# Antibody variants against a Flavobacterium NlpE N-terminal domain

The antibody Fv covers a patch of β-strands and the adjoining loops on an NlpE N-terminal domain-containing protein from Flavobacterium. Every structure and binding effect described here comes from computation, with nothing measured at the bench.

Target sequence: MIYKNFILGTLSSFFIFISAFQKQHSLVSYSNNSQEIAGVYVLTSCENSRFKIKIEKKKDEYFFLIFDKNKIISKGKLGKQNEDDTVYLAFGKIGGIYDTDKIQIQNYGNSMNEYVHFTQCGEKYLTFIKSE

Starting Fv: VH: EVQLVESGAEVKKPGSSVKVSCKASGYYIRVYATHWVRQAPGQGLEWMGGIIPFPLAIYYAQKFQGRVTITADESTSTAYMELSSLRSEDTAVYYCARELSILIDGLDVWGQGTTVTVSS VL: QSALTQPASVSGSLGQSVTISCTGTSSDIDDKSHVSWYQQHPGKAPNLMIYEDKRGSGVSNRFSGSKSGNTASLTISGLQAEDEADYYCSSPTKSNKLVFGGGTKLTVL

Predicted complex (target, then binder):
């Protein structure tokens, strides 16, 4: 069953509704990148790589876990907002930006970002890199 | 073009409240913090508080805690600041301003300012 | 009162350089903090000049910012008449609040 609002996946598992073809050309290149947001992202710049972010996709929603080694220190539903060419993420009250298998967050808050528990890391901006 | 347009000047009596609006155009307010900064005549800039809808956070300067309420309506792209129990020393120009990005500090776009005069 | 201390006024002659300081406690300005600077002409809204160590959009390279210890500095080289204005520093604090300095009036002689 296909609603007219969700034509991007018309050929995956449902019956036809038309209109997606013109957008599909530009979205084919992009859809490969969007399917890769789930995964494990490691903070390698902080000496011991002890902090990781795991993003899981469950149906149409994303969830996150933040690890200190084997301990979960934060978890919840991942916020995701696209604006222009920028993908914004929210890990609870921690805001971040996603770009090509990297997640950048602010370790020391600006006026509106709650301080995150990476006190062992001295940099203001932390980049978590997708692990392979 | 990115703009912030504030509501018009207000004249208020002591003990009343004022609500200033800040309409954003050229961007979505959801992923930008909007701050409120006031300036009394001949005085410096004074931060009152701010809001970012995504992820949701609202903070107030301690001086205004309990008297100020900051909200945002994403559907109209408008932020609001309400200051209650007005006193003569609340006479000031009230600015809204947005942060450069979710990650970077700096108020890069400012409203034109709203003059609020509190007199008996 | 402001948590960031600026001189009330500074002056310089046309073509000279001037530096405006902004000093806070370690909870307001430290090695990890990033300080912003604003210029305000009379009757106008402030304009972002410096954020972190970068210039705001369209800002002349005569303006530069630096930080050492608990003190940030705005340096304006090649002073021009239009630089005469009020200047404010600001910094987020470790408690996720924004703080402004008291302001500095720059007079160009």
């Amino acid at each position: 069953m296909i609603y007219k609002n969700f034509i991007l996946g018309t050929l995956s598992s449902f019956f036809i509704f038309i209109s997606a073809f013109q957008k599909q050309h530009s979205l084919v290149s992009y859809s490969n990148n969007s399917q890769e947001i789930a995964g494990v992202y490691v903070l390698t710049s902080c000496e011991n790589s002890r902090f990781k972010i795991k993003i899981e996709k469950k149906k149409d929603e994303y969830f996150f876990l933040i690890f200190d080694k084997n301990k979960i220190i934060s978890k919840g539903k991942l916020g995701k907002q696209n604006e222009d060419d920028t993908v914004y993420l929210a890990f609870g009250k921690i805001g971040g930006i996603y770009d090509t298998d990297k997640i950048q967050i602010q370790n020391y808050g600006n006026s509106m970002n709650e301080y995150v528990h990476f006190t062992q890391c001295g940099e203001k901006y932390l980049t978590f890199i997708k692990s392979e | 073009e990115v703009q912030l347009v504030e509501s018009g000047a207000e004249v208020k009596k002591p003990g009343s409240s004022v609500k200033v609006s800040c309409k954003a155009s050229g961007y979505y307010i959801r992923v930008y913090a909007t701050h409120w900064v006031r300036q009394a005549p001949g005085q410096g800039l004074e931060w009152m508080g701010g809001i970012i809808p995504f992820p949701l956070a609202i903070y107030y300067a301690q001086k205004f805690q309990g008297r100020v309420t900051i909200t945002a309506d994403e559907s109209t792209s408008t932020a609001y600041m309400e200051l209650s129990s007005l006193r003569s020393e609340d006479t000031a120009v009230y600015y809204c301003a947005r942060e450069l990005s979710i990650l970077i500090d700096g108020l890069d776009v400012w409203g034109q300012g709203t003059t609020v005069t509190v007199s008996s | 009162q402001s948590a960031l201390t600026q001189p009330a006024s500074v002056s310089g002659s046309l073509g000279q350089s001037v530096t405006i300081s902004c000093t806070g406690t370690s909870s307001d300005i430290d090695d990890k903090s990033h300080v912003s600077w604003y210029q305000q002409h009379p009757g106008k809204a402030p304009n972002l000049m410096i954020y972190e160590d970068k210039r705001g959009s369209g800002v002349s390279n005569r303006f530069s910012g630096s930080k050492s210890g608990n003190t940030a500095s705005l340096t304006i080289s090649g002073l021009q008449a239009e630089d005469e204005a009020d200047y404010y520093c600001s910094s987020p604090t470790k408690s996720n609040k924004l703080v402004f300095g008291g302001g500095t009036k720059l007079t160009v002689l």

Numbering is sequential along each chain and follows no antibody scheme. The heavy chain lies across the strands, around target Gln81, Tyr88, Ala90 and Ile97. Both chains meet the target loop running from Tyr108 to Tyr115, and the light chain also reaches target Lys124 and Tyr125. Each design is made from, and compared with, the best so far, called the working design.

## Heavy-chain CDR-H1 and the strand surface

Heavy-chain Val31 rests against target Gln81 and Tyr88, and the first design mutates it, Val31Trp. The result is a large predicted loss. The model finds no reliable placement for the Fv, perhaps because an indole is too bulky for the space valine occupies.

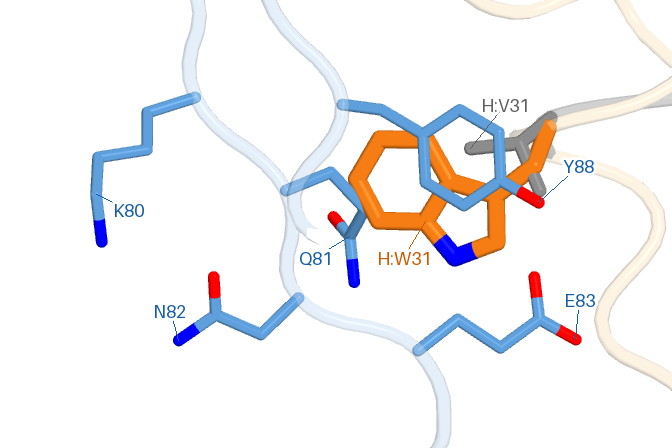
Heavy-chain Val31Trp on the earlier pose, with the old side chain gray, the new one orange, and target residues including Gln81, Glu83 and Tyr88 blue. Dashes in these pictures mark polar contacts in a single prediction; the description keeps to bonds found in a majority of the models.

Heavy-chain Val31Met offers a flexible side chain in place of the same valine beside target Gln81 and Tyr88. It scores far below the working design, and its pose is also uncertain. Hydrophobicity alone seems insufficient here, and valine's compact shape may matter.

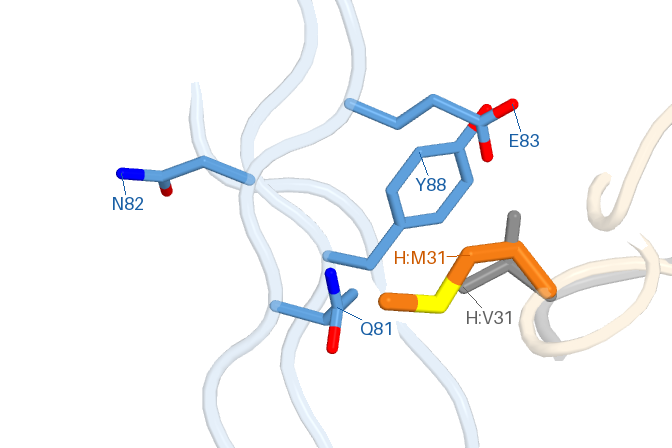
Heavy-chain Val31Met on the earlier pose, beside target Gln81, Asn82, Glu83 and Tyr88.

Heavy-chain Tyr27Asn replaces a ring that only grazes target Glu83. Predicted binding is essentially unchanged, and the tyrosine stays. The asparagine makes no lasting contact, and in a shifted pose heavy-chain Ile29 takes over from Tyr28 against target Glu83. The position appears peripheral.

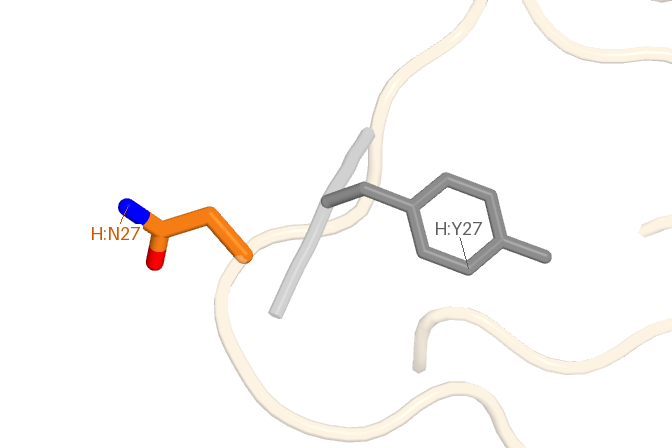
Heavy-chain Tyr27Asn in the new pose, with no target residue near enough to draw.

## Heavy-chain CDR-H2 and CDR-H3

Heavy-chain Phe54Ser removes a ring that spans target Gly79, Lys80, Gln81, Tyr88, Leu89 and Ala90. By the model, this design is far less likely to bind. No dependable pose emerges, and a small polar side chain presumably cannot cover this stretch of sheet.

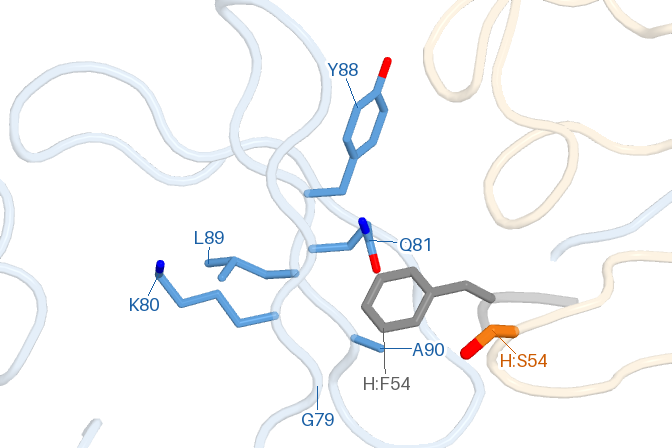
Heavy-chain Phe54Ser on the earlier pose, over target Gly79 to Gln81 and Tyr88 to Ala90.

The next design pairs heavy-chain Phe54Val, on that same patch, with heavy-chain Ser101Leu, whose serine has no stable target partner. The predicted loss is large. Valine does not hold the sheet, the leucine meets target Asn113, and the Fv shifts. Heavy-chain Arg98 gains a salt bridge to target Glu83, but CDR-H1 loses contacts with Gln81 and Glu83. Valine may be too short, though either mutation could be responsible.

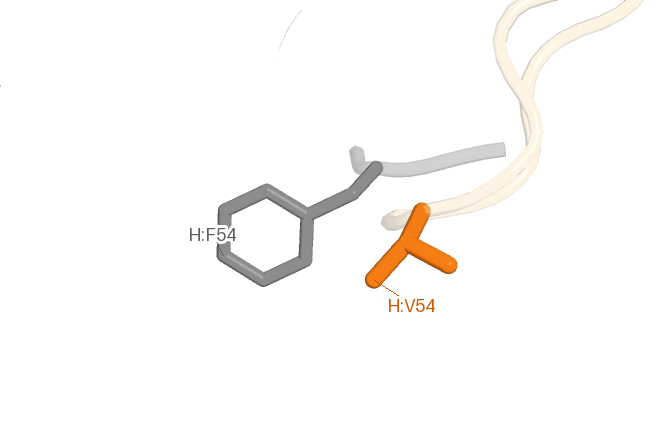
Heavy-chain Phe54Val in the new pose, with no target residue within drawing range.

Heavy-chain Asp105Lys reverses the charge of a residue lying against target Asn110. It scores below the working design. The lysine hydrogen-bonds to target Tyr88 and the pose moves, bringing heavy-chain Ile104 onto target Gln106 and Asn110. Light-chain His34 leaves target Lys124, and light-chain Glu52 loses its hydrogen bond to Tyr125, which may outweigh the new contacts.

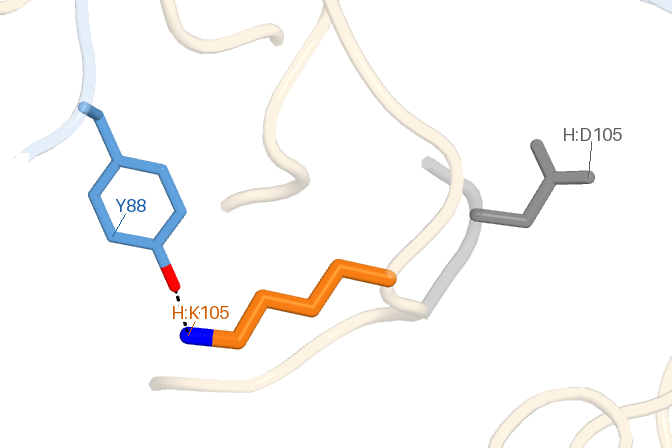
Heavy-chain Asp105Lys in the new pose, with target Tyr88.

Heavy-chain Phe54Leu puts an aliphatic side chain where the ring covers the strands around target Gly79 and Tyr88. The design scores about level, so phenylalanine is retained. In a shifted pose, leucine touches only target Gly79 and Ala90, suggesting that a hydrophobe with enough reach can do without being aromatic.

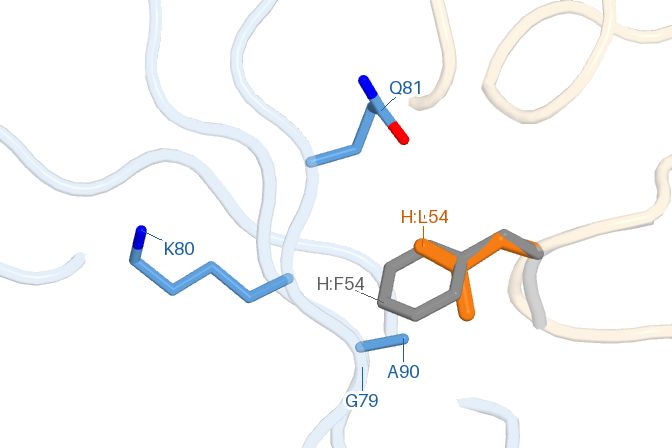
Heavy-chain Phe54Leu in the new pose, with target Gly79, Lys80, Gln81 and Ala90.

## Where the strands meet the target's loops

Heavy-chain Leu103Phe comes together with light-chain Lys32Asp. The leucine nestles against target Ile97, Gln104 and Ile105, with a backbone hydrogen bond to Gln106, while the lysine lies on target Tyr108. The pair gives a predicted loss. Phenylalanine keeps the packing but not the backbone bond, and aspartate adds a hydrogen bond to Tyr108. As the pose shifts, light-chain His34 replaces Glu52 in bonding to target Tyr125. This design cannot apportion the cost between its mutations.

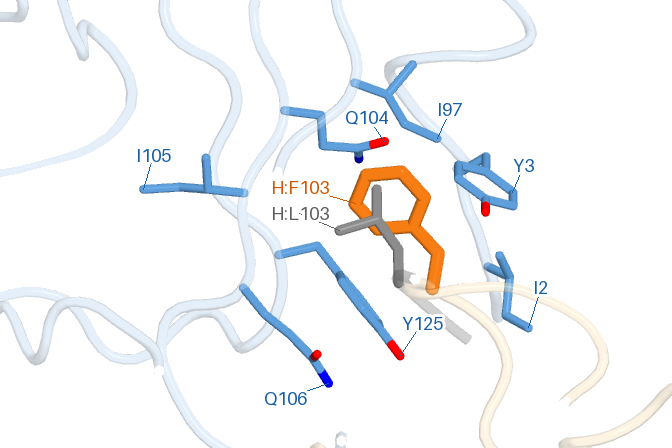
Heavy-chain Leu103Phe among target residues including Ile97, Gln104, Ile105, Gln106 and Tyr125.

Heavy-chain Val31Ala trims the side chain facing target Gln81 and Tyr88, while heavy-chain His35Gln replaces a ring that hydrogen-bonds to target Ser111 and touches Met112. Together they score far below the working design. With no trustworthy pose to inspect, I can only suppose that one or both footholds are weakened.

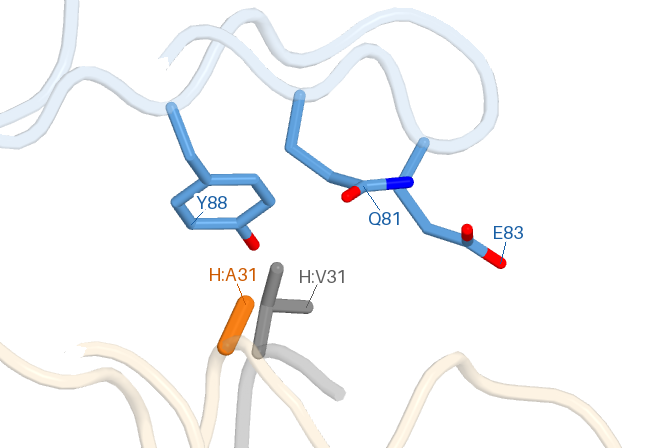
Heavy-chain Val31Ala with target Gln81, Glu83 and Tyr88.

Heavy-chain Pro55Leu alters a residue seated on target Ala90 and Gly95. This is a predicted gain, and it becomes the working design. Leucine keeps those contacts and extends to target Lys93, probably burying more nonpolar surface. Removing the proline may also relax the loop.

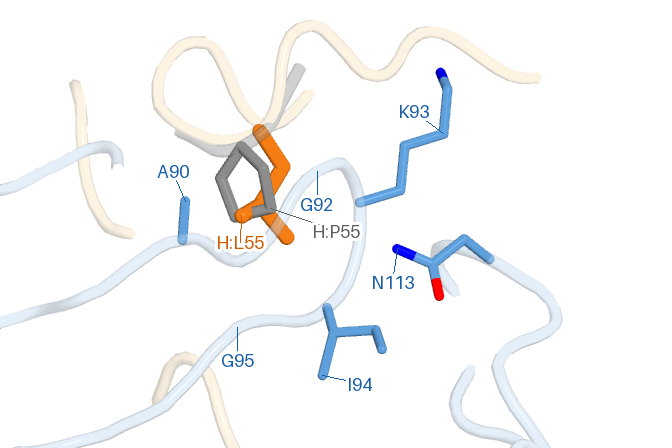
Heavy-chain Pro55Leu with target Ala90, Gly92 to Gly95, and Asn113.

Heavy-chain Glu99Tyr and Leu103Tyr are made together. The glutamate hydrogen-bonds to target Ser111, and the leucine sits against target Ile97, Gln104 and Ile105. The model makes this design less likely to bind. Heavy-chain Tyr99 keeps the Ser111 bond and touches target Met112, while heavy-chain Tyr103 settles on target Gly96, Ile97 and Gln106, bonding to the Ile97 backbone. Neighboring heavy-chain Ile102 comes away from target Gly95 and Ile97, so the added bulk may crowd CDR-H3.

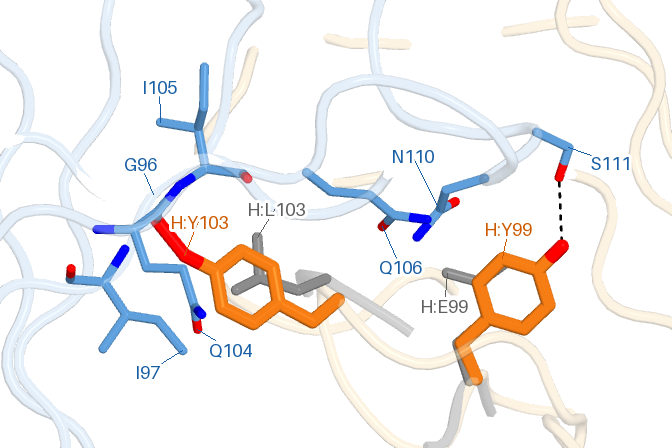
Heavy-chain Leu103Tyr and Glu99Tyr with target Gly96, Ile97, Gln104 to Gln106, Asn110 and Ser111.

## Light-chain CDR-L1 and the heavy-chain loop tips

Light-chain Lys32Asp now appears alone, replacing a lysine that touches target Tyr108 and Gly122 in the working design. It brings a predicted loss. Aspartate stays against Tyr108 and hydrogen-bonds to it, but no longer reaches Gly122. The bond may not repay the cost of stripping water from a carboxylate.

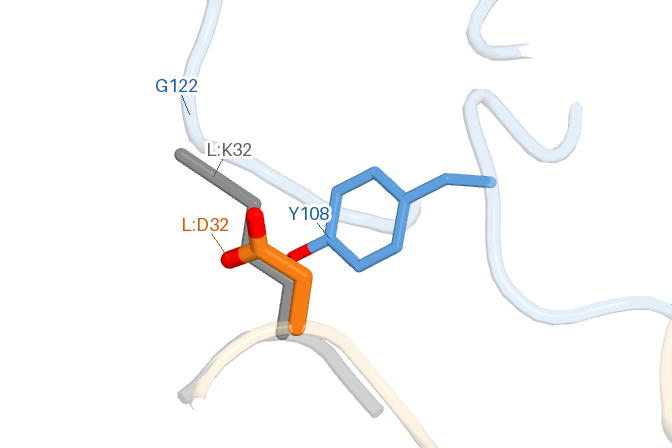
Light-chain Lys32Asp in the new pose, with target Tyr108 and Gly122.

Heavy-chain Phe54Val, at the ring covering the strands, is combined with heavy-chain Ile102Leu. The isoleucine contacts target Tyr88, Gly95 and Ile97, and its backbone bonds to Asn110. This design scores below the working design. Valine merely brushes target Ala90, and leucine keeps Tyr88 and Gly95 but loses Ile97 and the backbone bond. Thinner packing at either site could account for the result.

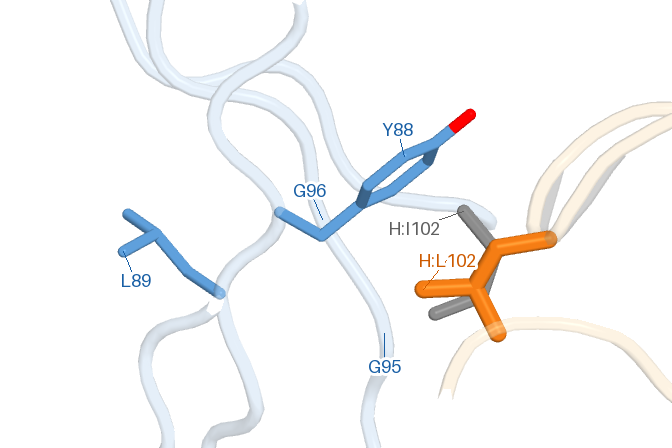
Heavy-chain Ile102Leu in the new pose, with target Tyr88, Leu89, Gly95 and Gly96.

Light-chain Lys32Met swaps the lysine on target Tyr108 and Gly122 for a neutral side chain of similar length. By the model it is more likely to bind, and it is carried forward with heavy-chain Leu55. Methionine itself has no persistent target contact. Light-chain His34 gains contact with Tyr108, while heavy-chain Ile102 and Leu103 lose backbone bonds to target Asn110 and Gln106. These changes do not readily explain the gain.

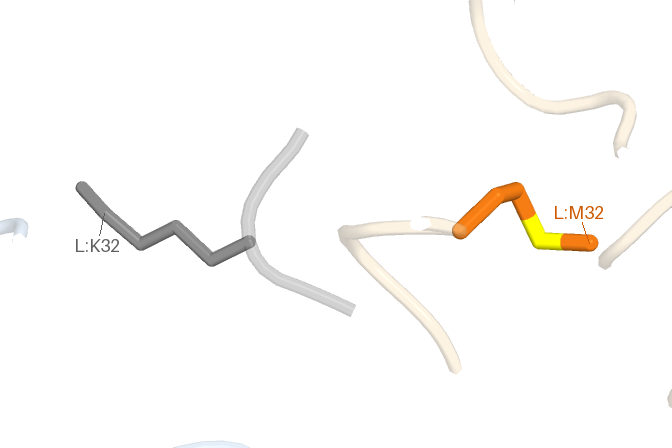
Light-chain Lys32Met in the new pose, with no target residue close enough to show.

## CDR-H3 and CDR-L3 around target Ser111

Heavy-chain Asp105Asn is paired with light-chain Lys97Pro. The aspartate now hydrogen-bonds to target Gln106 and Ser111, and the lysine touches Ser111 and bonds to the backbone of target Asn113. A predicted loss follows. Asparagine preserves the aspartate's bonds, whereas proline stays on Ser111 without the Asn113 bond, and light-chain Glu52 loses its packing against target Tyr125. The missing bond, a stiffer loop or the altered charges could each contribute.

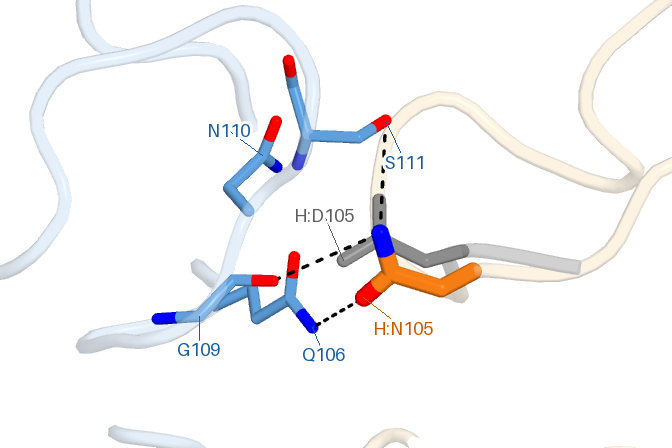
Heavy-chain Asp105Asn with target Gln106, Gly109, Asn110 and Ser111.

Heavy-chain Glu99Lys reverses the charge of a residue bonded to target Ser111, and light-chain Asn96Arg lengthens one that currently has no consistent contact. The pair scores above the working design, and both mutations are kept. The lysine hydrogen-bonds to target Asn110 and the Ser111 backbone. The arginine lies along target Glu114 and Tyr115, forming a salt bridge with the former and hydrogen bonds with the latter, while its backbone pairs with that of target Met112. Long cationic donors plausibly suit this acceptor-rich loop, though neither mutation is isolated here.

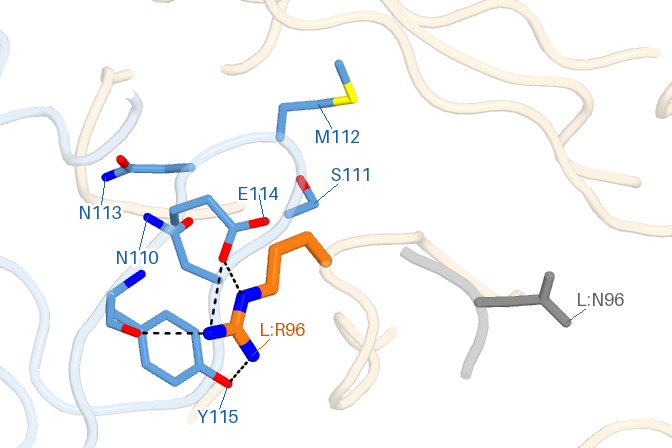
Light-chain Asn96Arg in the new pose, along target Asn110 to Tyr115.

Heavy-chain Lys99Asn shortens and neutralizes the side chain bonded to target Asn110 and the Ser111 backbone. The model gives a large predicted loss. Asparagine finds no steady partner, heavy-chain Leu55 and Ile102 lose target Asn113, and heavy-chain Tyr59 loses its bond to target Glu114. Lysine's reach, and perhaps its charge, seems to hold this loop against the Fv.

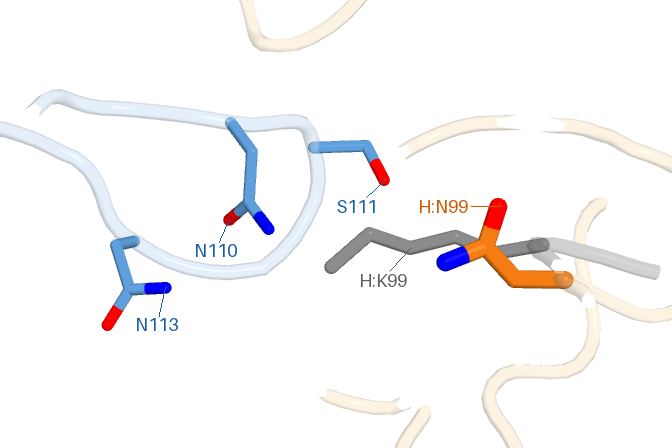
Heavy-chain Lys99Asn with target Asn110, Ser111 and Asn113.

## The whole interface

The best design carries heavy-chain Pro55Leu and Glu99Lys with light-chain Lys32Met and Asn96Arg. In predicted binding it scores far above the starting Fv, and its interface is modelled with confidence.

Final Fv: VH: EVQLVESGAEVKKPGSSVKVSCKASGYYIRVYATHWVRQAPGQGLEWMGGIIPFLLAIYYAQKFQGRVTITADESTSTAYMELSSLRSEDTAVYYCARKLSILIDGLDVWGQGTTVTVSS VL: QSALTQPASVSGSLGQSVTISCTGTSSDIDDMSHVSWYQQHPGKAPNLMIYEDKRGSGVSNRFSGSKSGNTASLTISGLQAEDEADYYCSSPTKSRKLVFGGGTKLTVL

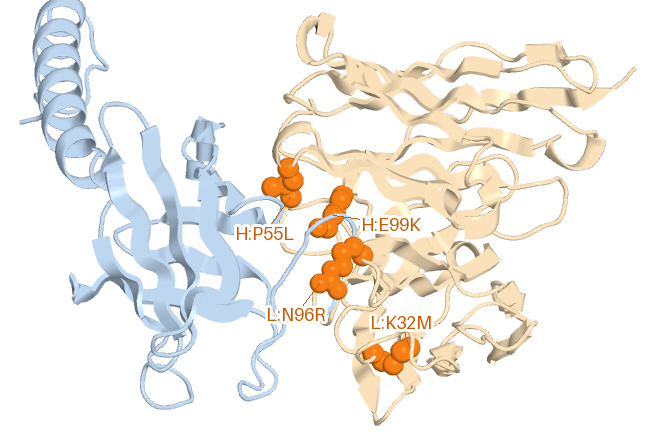
The whole final complex, with the target pale blue, the Fv pale orange, and side chains that differ from the start as orange spheres.

On the strands, the predictions favor hydrophobes of fitting size: valine at heavy-chain 31, phenylalanine or leucine at 54, and leucine over proline at 55. Heavy-chain Ile102 and Leu103 cover the surface around target Ile97 and look worth keeping, as does heavy-chain His35 beside target Ser111, although their replacements appear only in paired mutations.

Along the target loop from Asn110 to Tyr115, the predictions favor long, positively charged donors, namely heavy-chain Lys99 together with light-chain Arg96, with aspartate retained at heavy-chain 105. At light-chain 32, neutral methionine fares better than lysine or aspartate. The model argues against larger side chains at heavy-chain 31, serine and probably valine at 54, asparagine at 99 and lysine at 105, and against aspartate at light-chain 32.